Client: The target is a ubiquitin-like domain-containing protein from jawed vertebrates. What site does our 78-residue minibinder face?

Target sequence: MGKIYQVIVLGMKGEKLSIDVAQSEKEFNETTVLILKRKVLERIPGAELGNEPEELRLLFANKQLEDEKILSHYEIRDKSSIMLVVRLPGGTGAQ

Starting binder: SRRRKMERFFERSLGAQGLSDEVERLARRFFEKNKQDLLNIIEDLMEGDSVRELRLLTRGIAMAIAAAVEQEEERARQ

Predicted structure:
């Protein structure tokens, strides 16, 4: 079995999710942010993320990721940590 | 100011994560180098002037920075 290239998606509450992206470095580097967002939605279903991948916000290091850019544009590598930002439904009072 | 609150929340959040001294030191350096970019990101994510939201976003970003620093340290050893 070949190596699976992954990213680690971090939620705002410390959730960690490993997302399988590709089985080769070339395919991984050429993956668009939009494709990554679709893979994230497949793992975290529900209304709080919405149904459209374009509505997700991903951060890597000091940058927000743009849908049309490929992962290598941001120097994202295997098992890089990417932050997912979403609004917390009914978040008042939860501290 | 919002920037100063962010700085205090970041320092507090980073210190509370149980990080090794090296990771914490590198994460602080990254924050200082990128402070304005990080503030801009937080301001893009906020839907108002909520101190609670600012605290939550800053904590999330501190966690993401720490994780990225740990990844870069692990990668550098290879």
């Amino acid at each position: 079995m070949g190596k699976i290239y992954q990213v680690i998606v971090l939620g705002m509450k410390g959730e960690k999710l490993s997302i399988d992206v590709a089985q080769s470095e070339k395919e991984f580097n050429e993956t668009t942010v939009l494709i990554l967002k679709r893979k994230v939605l497949e793992r975290i279903p529900g209304a709080e993320l919405g149904n459209e991948p374009e509505e997700l916000r991903l951060l890597f290091a000091n940058k927000q990721l743009e849908d049309e850019k490929i992962l290598s544009h941001y120097e994202i590598r295997d098992k890089s940590s990417i932050m997912l930002v979403v609004r917390l439904p009914g978040g008042t009072g939860a501290q | 100011s919002r920037r100063r609150k962010m700085e205090r929340f970041f320092e507090r959040s980073l210190g509370a994560q149980g990080l090794s001294d090296e990771v914490e030191r590198l994460a602080r350096r990254f924050f200082e180098k990128n402070k304005q970019d990080l503030l801009n990101i937080i301001e893009d994510l906020m839907e108002g002037d909520s101190v609670r939201e600012l605290r939550l976003l800053t904590r999330g970003i501190a966690m993401a920075i720490a994780a990225a620093v740990e990844q870069e340290e692990e990668r550098a050893r290879q």

Consultant: It faces strands carrying the target's hydrophobic L59, M83 and V85, bordered by loops that include N62, R77 and R87. The binder mainly uses its second and third helices. Every structure and outcome here is a computed prediction, with nothing measured at the bench.

Client: Where does the M63R mutant land relative to the start?

Consultant: Above it in predicted binding, so it becomes the current lead. On helix 3, methionine and arginine both rest against target G14, so the contacts don't explain the gain. A charged side chain may suit this edge of the site.

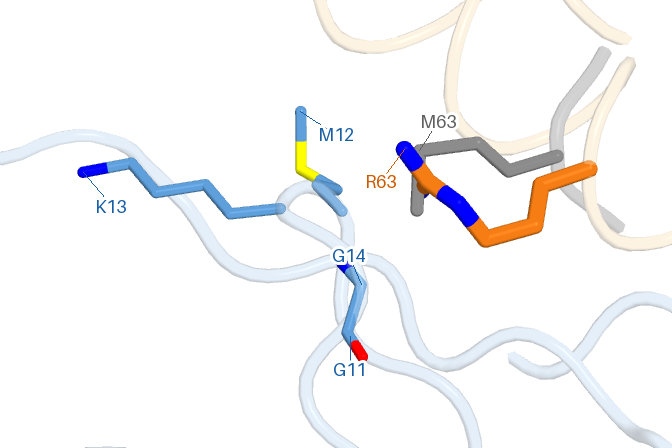
M63R beside target M12, K13 and G14, with the old side chain gray, the new one orange and target residues blue. Here and below, any dashes link polar atoms that lie close in one sampled model; the text counts only contacts that most of the models share.

Client: Does adding I61F tighten or loosen the modelled complex?

Consultant: It loosens it greatly. Binder I61, on helix 3, sits against target L59 and M83, whereas the mutant has no reliable placement. The aromatic ring is probably too bulky for that space.

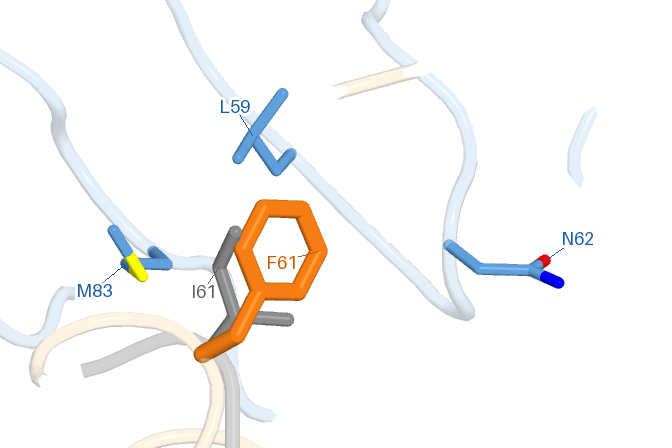
I61F with target L59, N62 and M83.

Client: Is the F30Y mutant predicted to bind more strongly?

Consultant: No, far more weakly. Binder F30, on helix 2, leans on target A61 and N62. Tyrosine keeps the first contact but trades the second for a hydrogen bond to that residue's backbone, which may not repay stripping water from the hydroxyl.

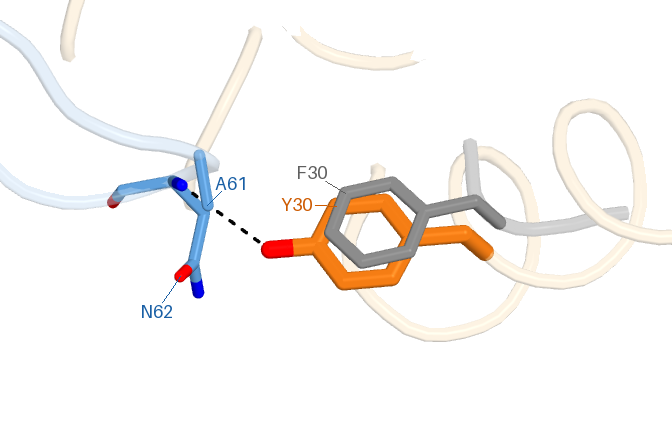
F30Y next to target A61 and N62.

Client: Does D37S+L57G cost us anything?

Consultant: Yes, much of the predicted binding. In the current lead, D37 on helix 2 hydrogen-bonds to target N62, and L57 on helix 3 covers target M12 and V85. The mutant cannot be placed with confidence. Glycine removes a hydrophobic side chain and may destabilize the helix, but neither mutation is isolated.

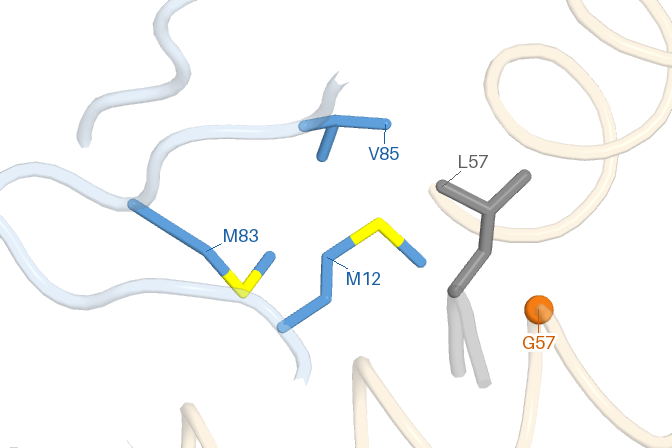
L57G with target M12, M83 and V85.

Client: Assess whether I41T+Q71T damages binding.

Consultant: It does; predicted binding suffers badly. Binder I41, on helix 2, spans target L59, N62, K63 and Q64, while binder Q71, on helix 3, hydrogen-bonds to target S80 and the backbone of D78. No dependable arrangement emerges for the mutant. Threonine may be too short at either position.

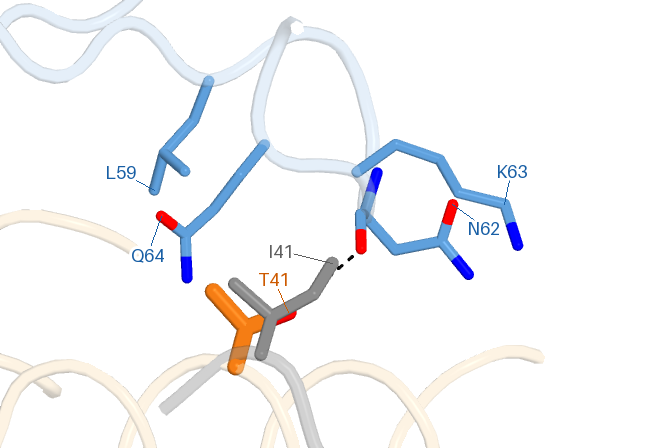
I41T among target L59, N62, K63 and Q64.

Client: Where does R63Y+R75E land against the current lead?

Consultant: Below it, in the predictions. Tyrosine touches target K13 as well as G14, and glutamate on helix 3 replaces a like-charge encounter with target R77 by a salt bridge. Both look helpful, so the contacts leave the decline unexplained.

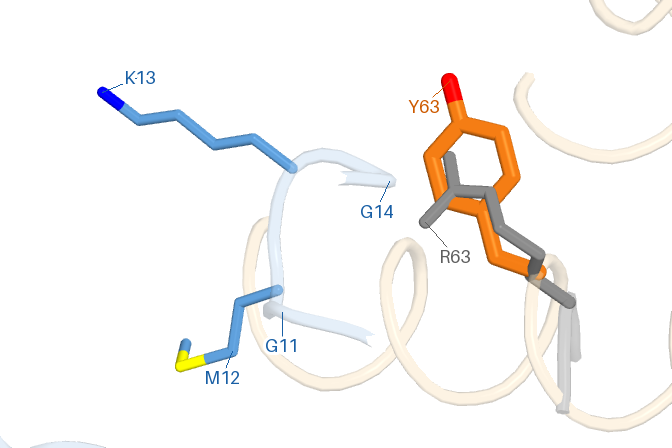
R63Y beside target M12, K13 and G14.

Client: Does L56I tighten or loosen the complex?

Consultant: It loosens the modelled complex. Either side chain only grazes target M12 from helix 3. One possible cause is that isoleucine, branched close to the backbone, suits a helix less well.

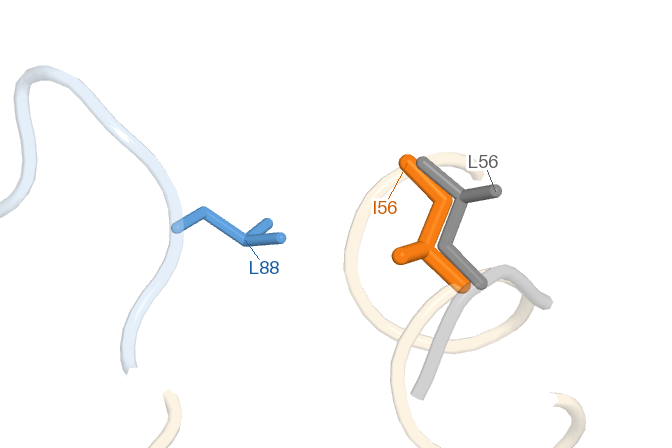
L56I near target L88, with the old binder laid onto the new pose.

Client: Is L38Y expected to bind more strongly?

Consultant: No, it appears comparable, and leucine stays. Binder L38, on helix 2, touches target N62. Tyrosine keeps that, reaches target A61 and hydrogen-bonds to its backbone, yet these additions bring no predicted advantage.

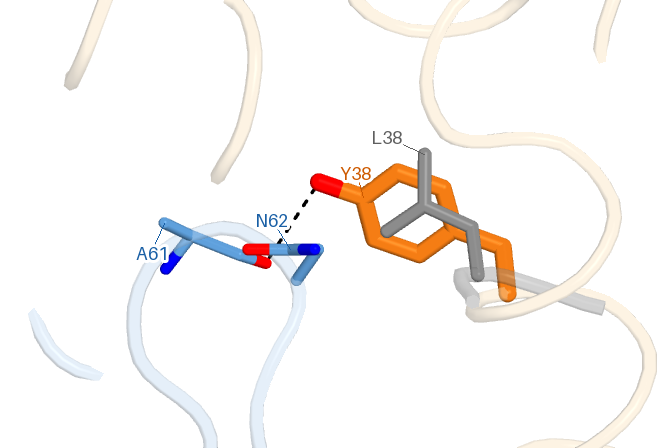
L38Y alongside target A61 and N62.

Client: Does A64L cost us any binding?

Consultant: No, it brings a large predicted gain and joins M63R in the current lead. Alanine, on helix 3, only brushes target L10 and M83. Leucine nestles against target L59, F60, S81, I82 and M83. It seems to fill vacant space over the strands, outweighing binder I61's lost contact with target M83.

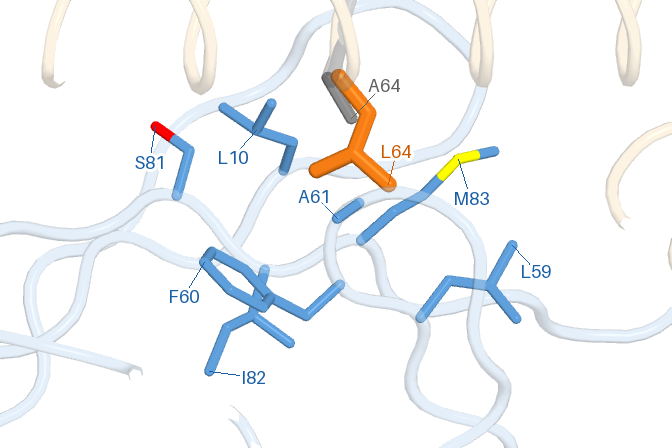
A64L among target L59, F60, S81, I82 and M83.

Client: Tell me whether A68D damages binding.

Consultant: It does, severely, in the model. Neither residue makes a lasting target contact from this spot on helix 3, but the binder shifts. Its E47 loses packing and a salt bridge with target R87, and its L64 leaves target F60. An unpartnered charge near the interface could be responsible.

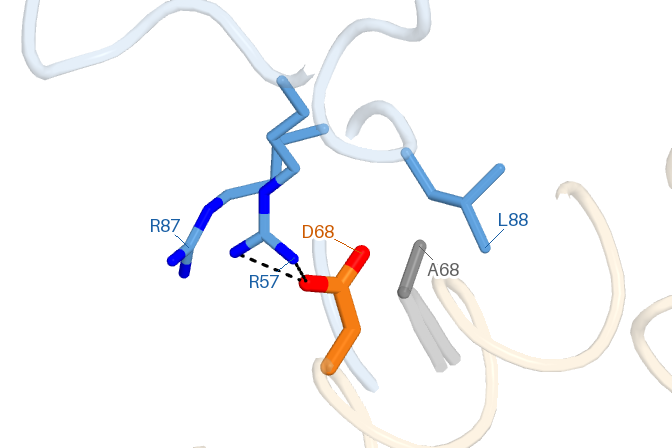
A68D with target R57, R87 and L88, the old binder overlaid on the new pose.

Client: Where does F30Y land when added to the current lead?

Consultant: Below it in predicted binding. Phenylalanine contacts target A61 and N62; tyrosine gives up A61, stays against N62 and hydrogen-bonds to its backbone and side chain. In both backgrounds, the hydroxyl seems to cost more than its bonding returns.

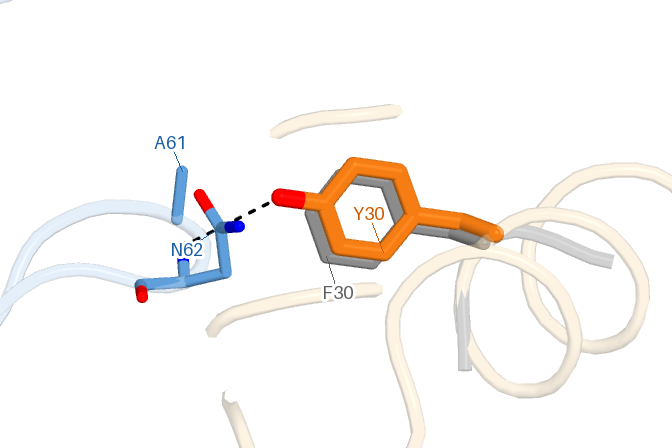
F30Y facing target A61 and N62.

Client: Does I41L+A68N tighten or loosen the modelled complex?

Consultant: It tightens it, and both mutations enter the current lead. Leucine keeps isoleucine's contacts with target L59, N62, K63 and Q64. Asparagine lies against target S81 and hydrogen-bonds to its backbone, where alanine has no steady partner. A neutral amide plausibly suits an exposed strand backbone, though the credit cannot be divided.

Elsewhere, binder D37 and Q71 gain packing with target N62 and K79, respectively, and binder L45 gains a backbone hydrogen bond to target R57. Binder F30, D44 and L45 lose their respective links to target N62, Q64 and V85.

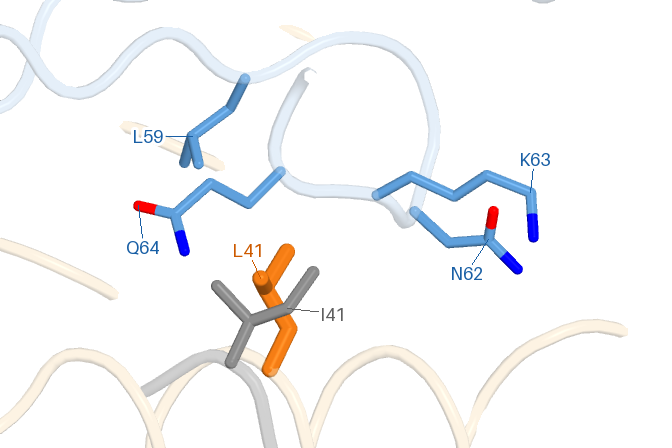
I41L with target L59, N62, K63 and Q64.

Client: Is the D37Q mutant predicted to bind more strongly?

Consultant: No, about equally, so aspartate stays. Glutamine still touches target N62 but lacks aspartate's hydrogen bond to it, suggesting that bond is dispensable here.

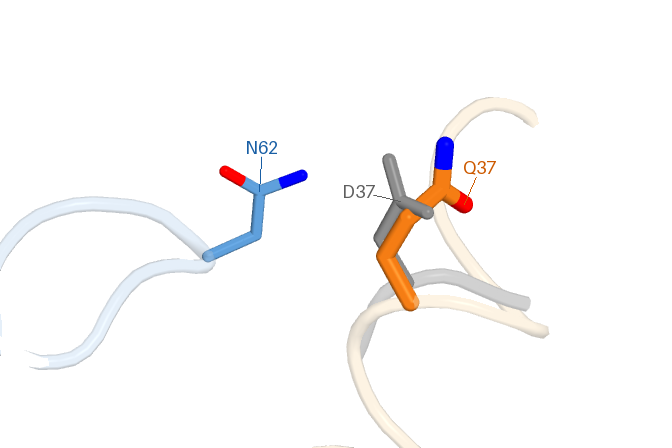
D37Q beside target N62.

Client: Does L64A+Q71E cost us anything?

Consultant: No cost; predicted binding holds, and the current lead is unchanged. Leucine's packing against target L59, S81, I82 and M83 shrinks to glancing contacts with L10, S81 and M83, while glutamate meets target K79 as glutamine does. Binder I61 regains target M83, which may compensate.

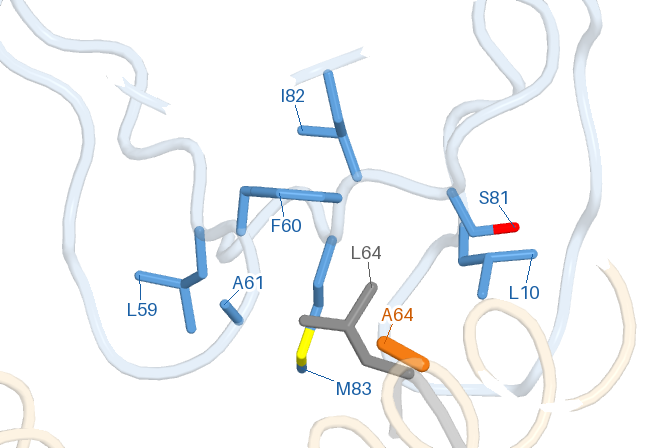
L64A among target L10, L59, S81, I82 and M83.

Client: Assess whether Q71E alone damages binding.

Consultant: It doesn't; computed binding is stable, and glutamine stays. Both residues rest on target K79, with no salt bridge appearing. Glutamate therefore probably isn't masking a large loss from L64A. Binder L64 seems less important once L41 and N68 are present.

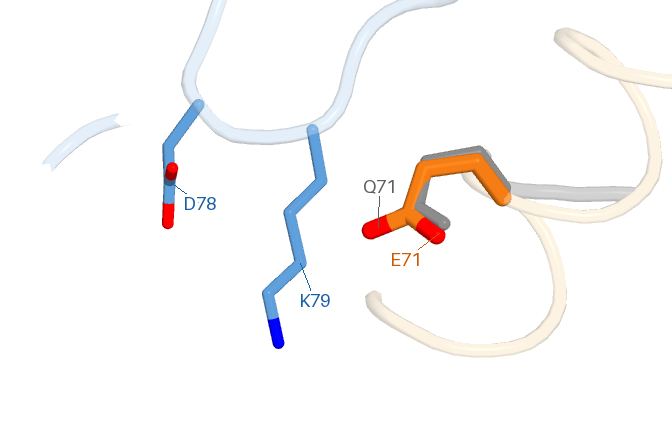
Q71E near target D78 and K79.

Client: Where does E47Q land relative to the current lead?

Consultant: On par in the predictions, so it isn't carried forward. Glutamate, in a binder loop, forms a salt bridge with target R87. Glutamine only skims target R87 and L88, and binder L45 loses its backbone hydrogen bond to target R57. Competition from water may make these peripheral bonds worth little.

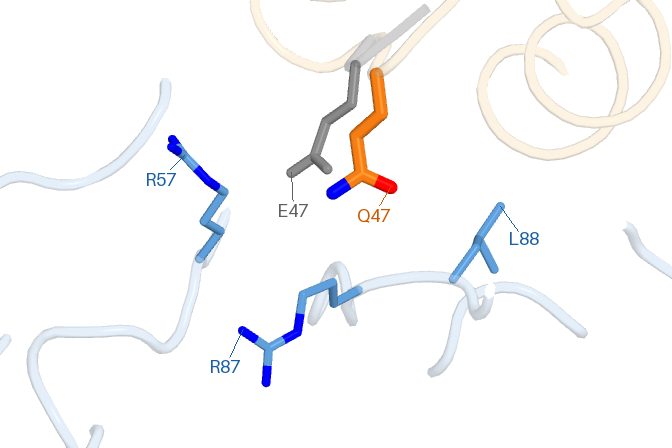
E47Q with target R57, R87 and L88.

Client: Does L38V tighten or loosen the complex?

Consultant: Neither; modelled binding is about the same, and leucine stays. The shorter valine scarcely reaches target N62, which leucine rests against. Neighbors adjust, perhaps offsetting one another. Binder F30 moves from target A61 to N62, and binder N34 loses its hydrogen bond to target N62. Binder N68 swaps packing on target S81 for F60 and bonds to the backbone of target A61.

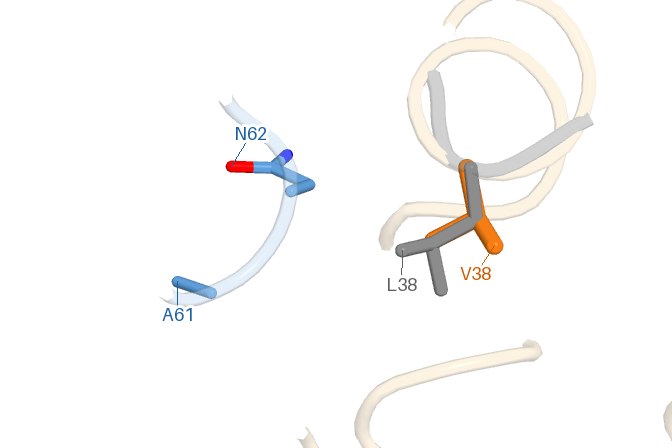
L38V next to target A61 and N62.

Client: Which design comes out best overall?

Consultant: The one carrying I41L+M63R+A64L+A68N. It is predicted to bind far better than the start, with a confidently modelled interface.

Final binder: SRRRKMERFFERSLGAQGLSDEVERLARRFFEKNKQDLLNLIEDLMEGDSVRELRLLTRGIARLIAANVEQEEERARQ

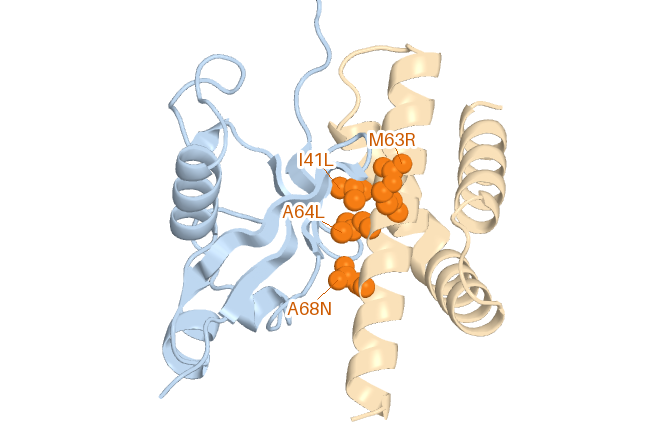
The whole final complex, with the target pale blue, the binder pale orange and side chains that differ from the start as orange spheres.

Client: What does this target want from a binder?

Consultant: The predictions favor aliphatic side chains over the target's strands. Binder L41, L45, I61 and L64 gather around target L59, and binder L57 covers target M12 and V85. Leucine at binder position 64 gives the largest predicted gain, although alanine appears adequate alongside L41 and N68.

Around that core, they favor arginine at binder position 63, by target M12 and G14, and phenylalanine at binder position 30, against target A61. Neutral asparagine at binder position 68, bonded to the backbone of target S81, is favored together with binder L41. Binder positions 37, 38, 47 and 71 tolerate the single mutations tried.

In the binder, they argue against phenylalanine at 61, tyrosine at 30, aspartate at 68 and isoleucine at 56. Shrinking 41 or 57 also looks risky, though that evidence comes from paired mutations. An extra hydrogen bond or salt bridge is no assurance of better predicted binding, so the priority is a closely fitted hydrophobic core without crowding.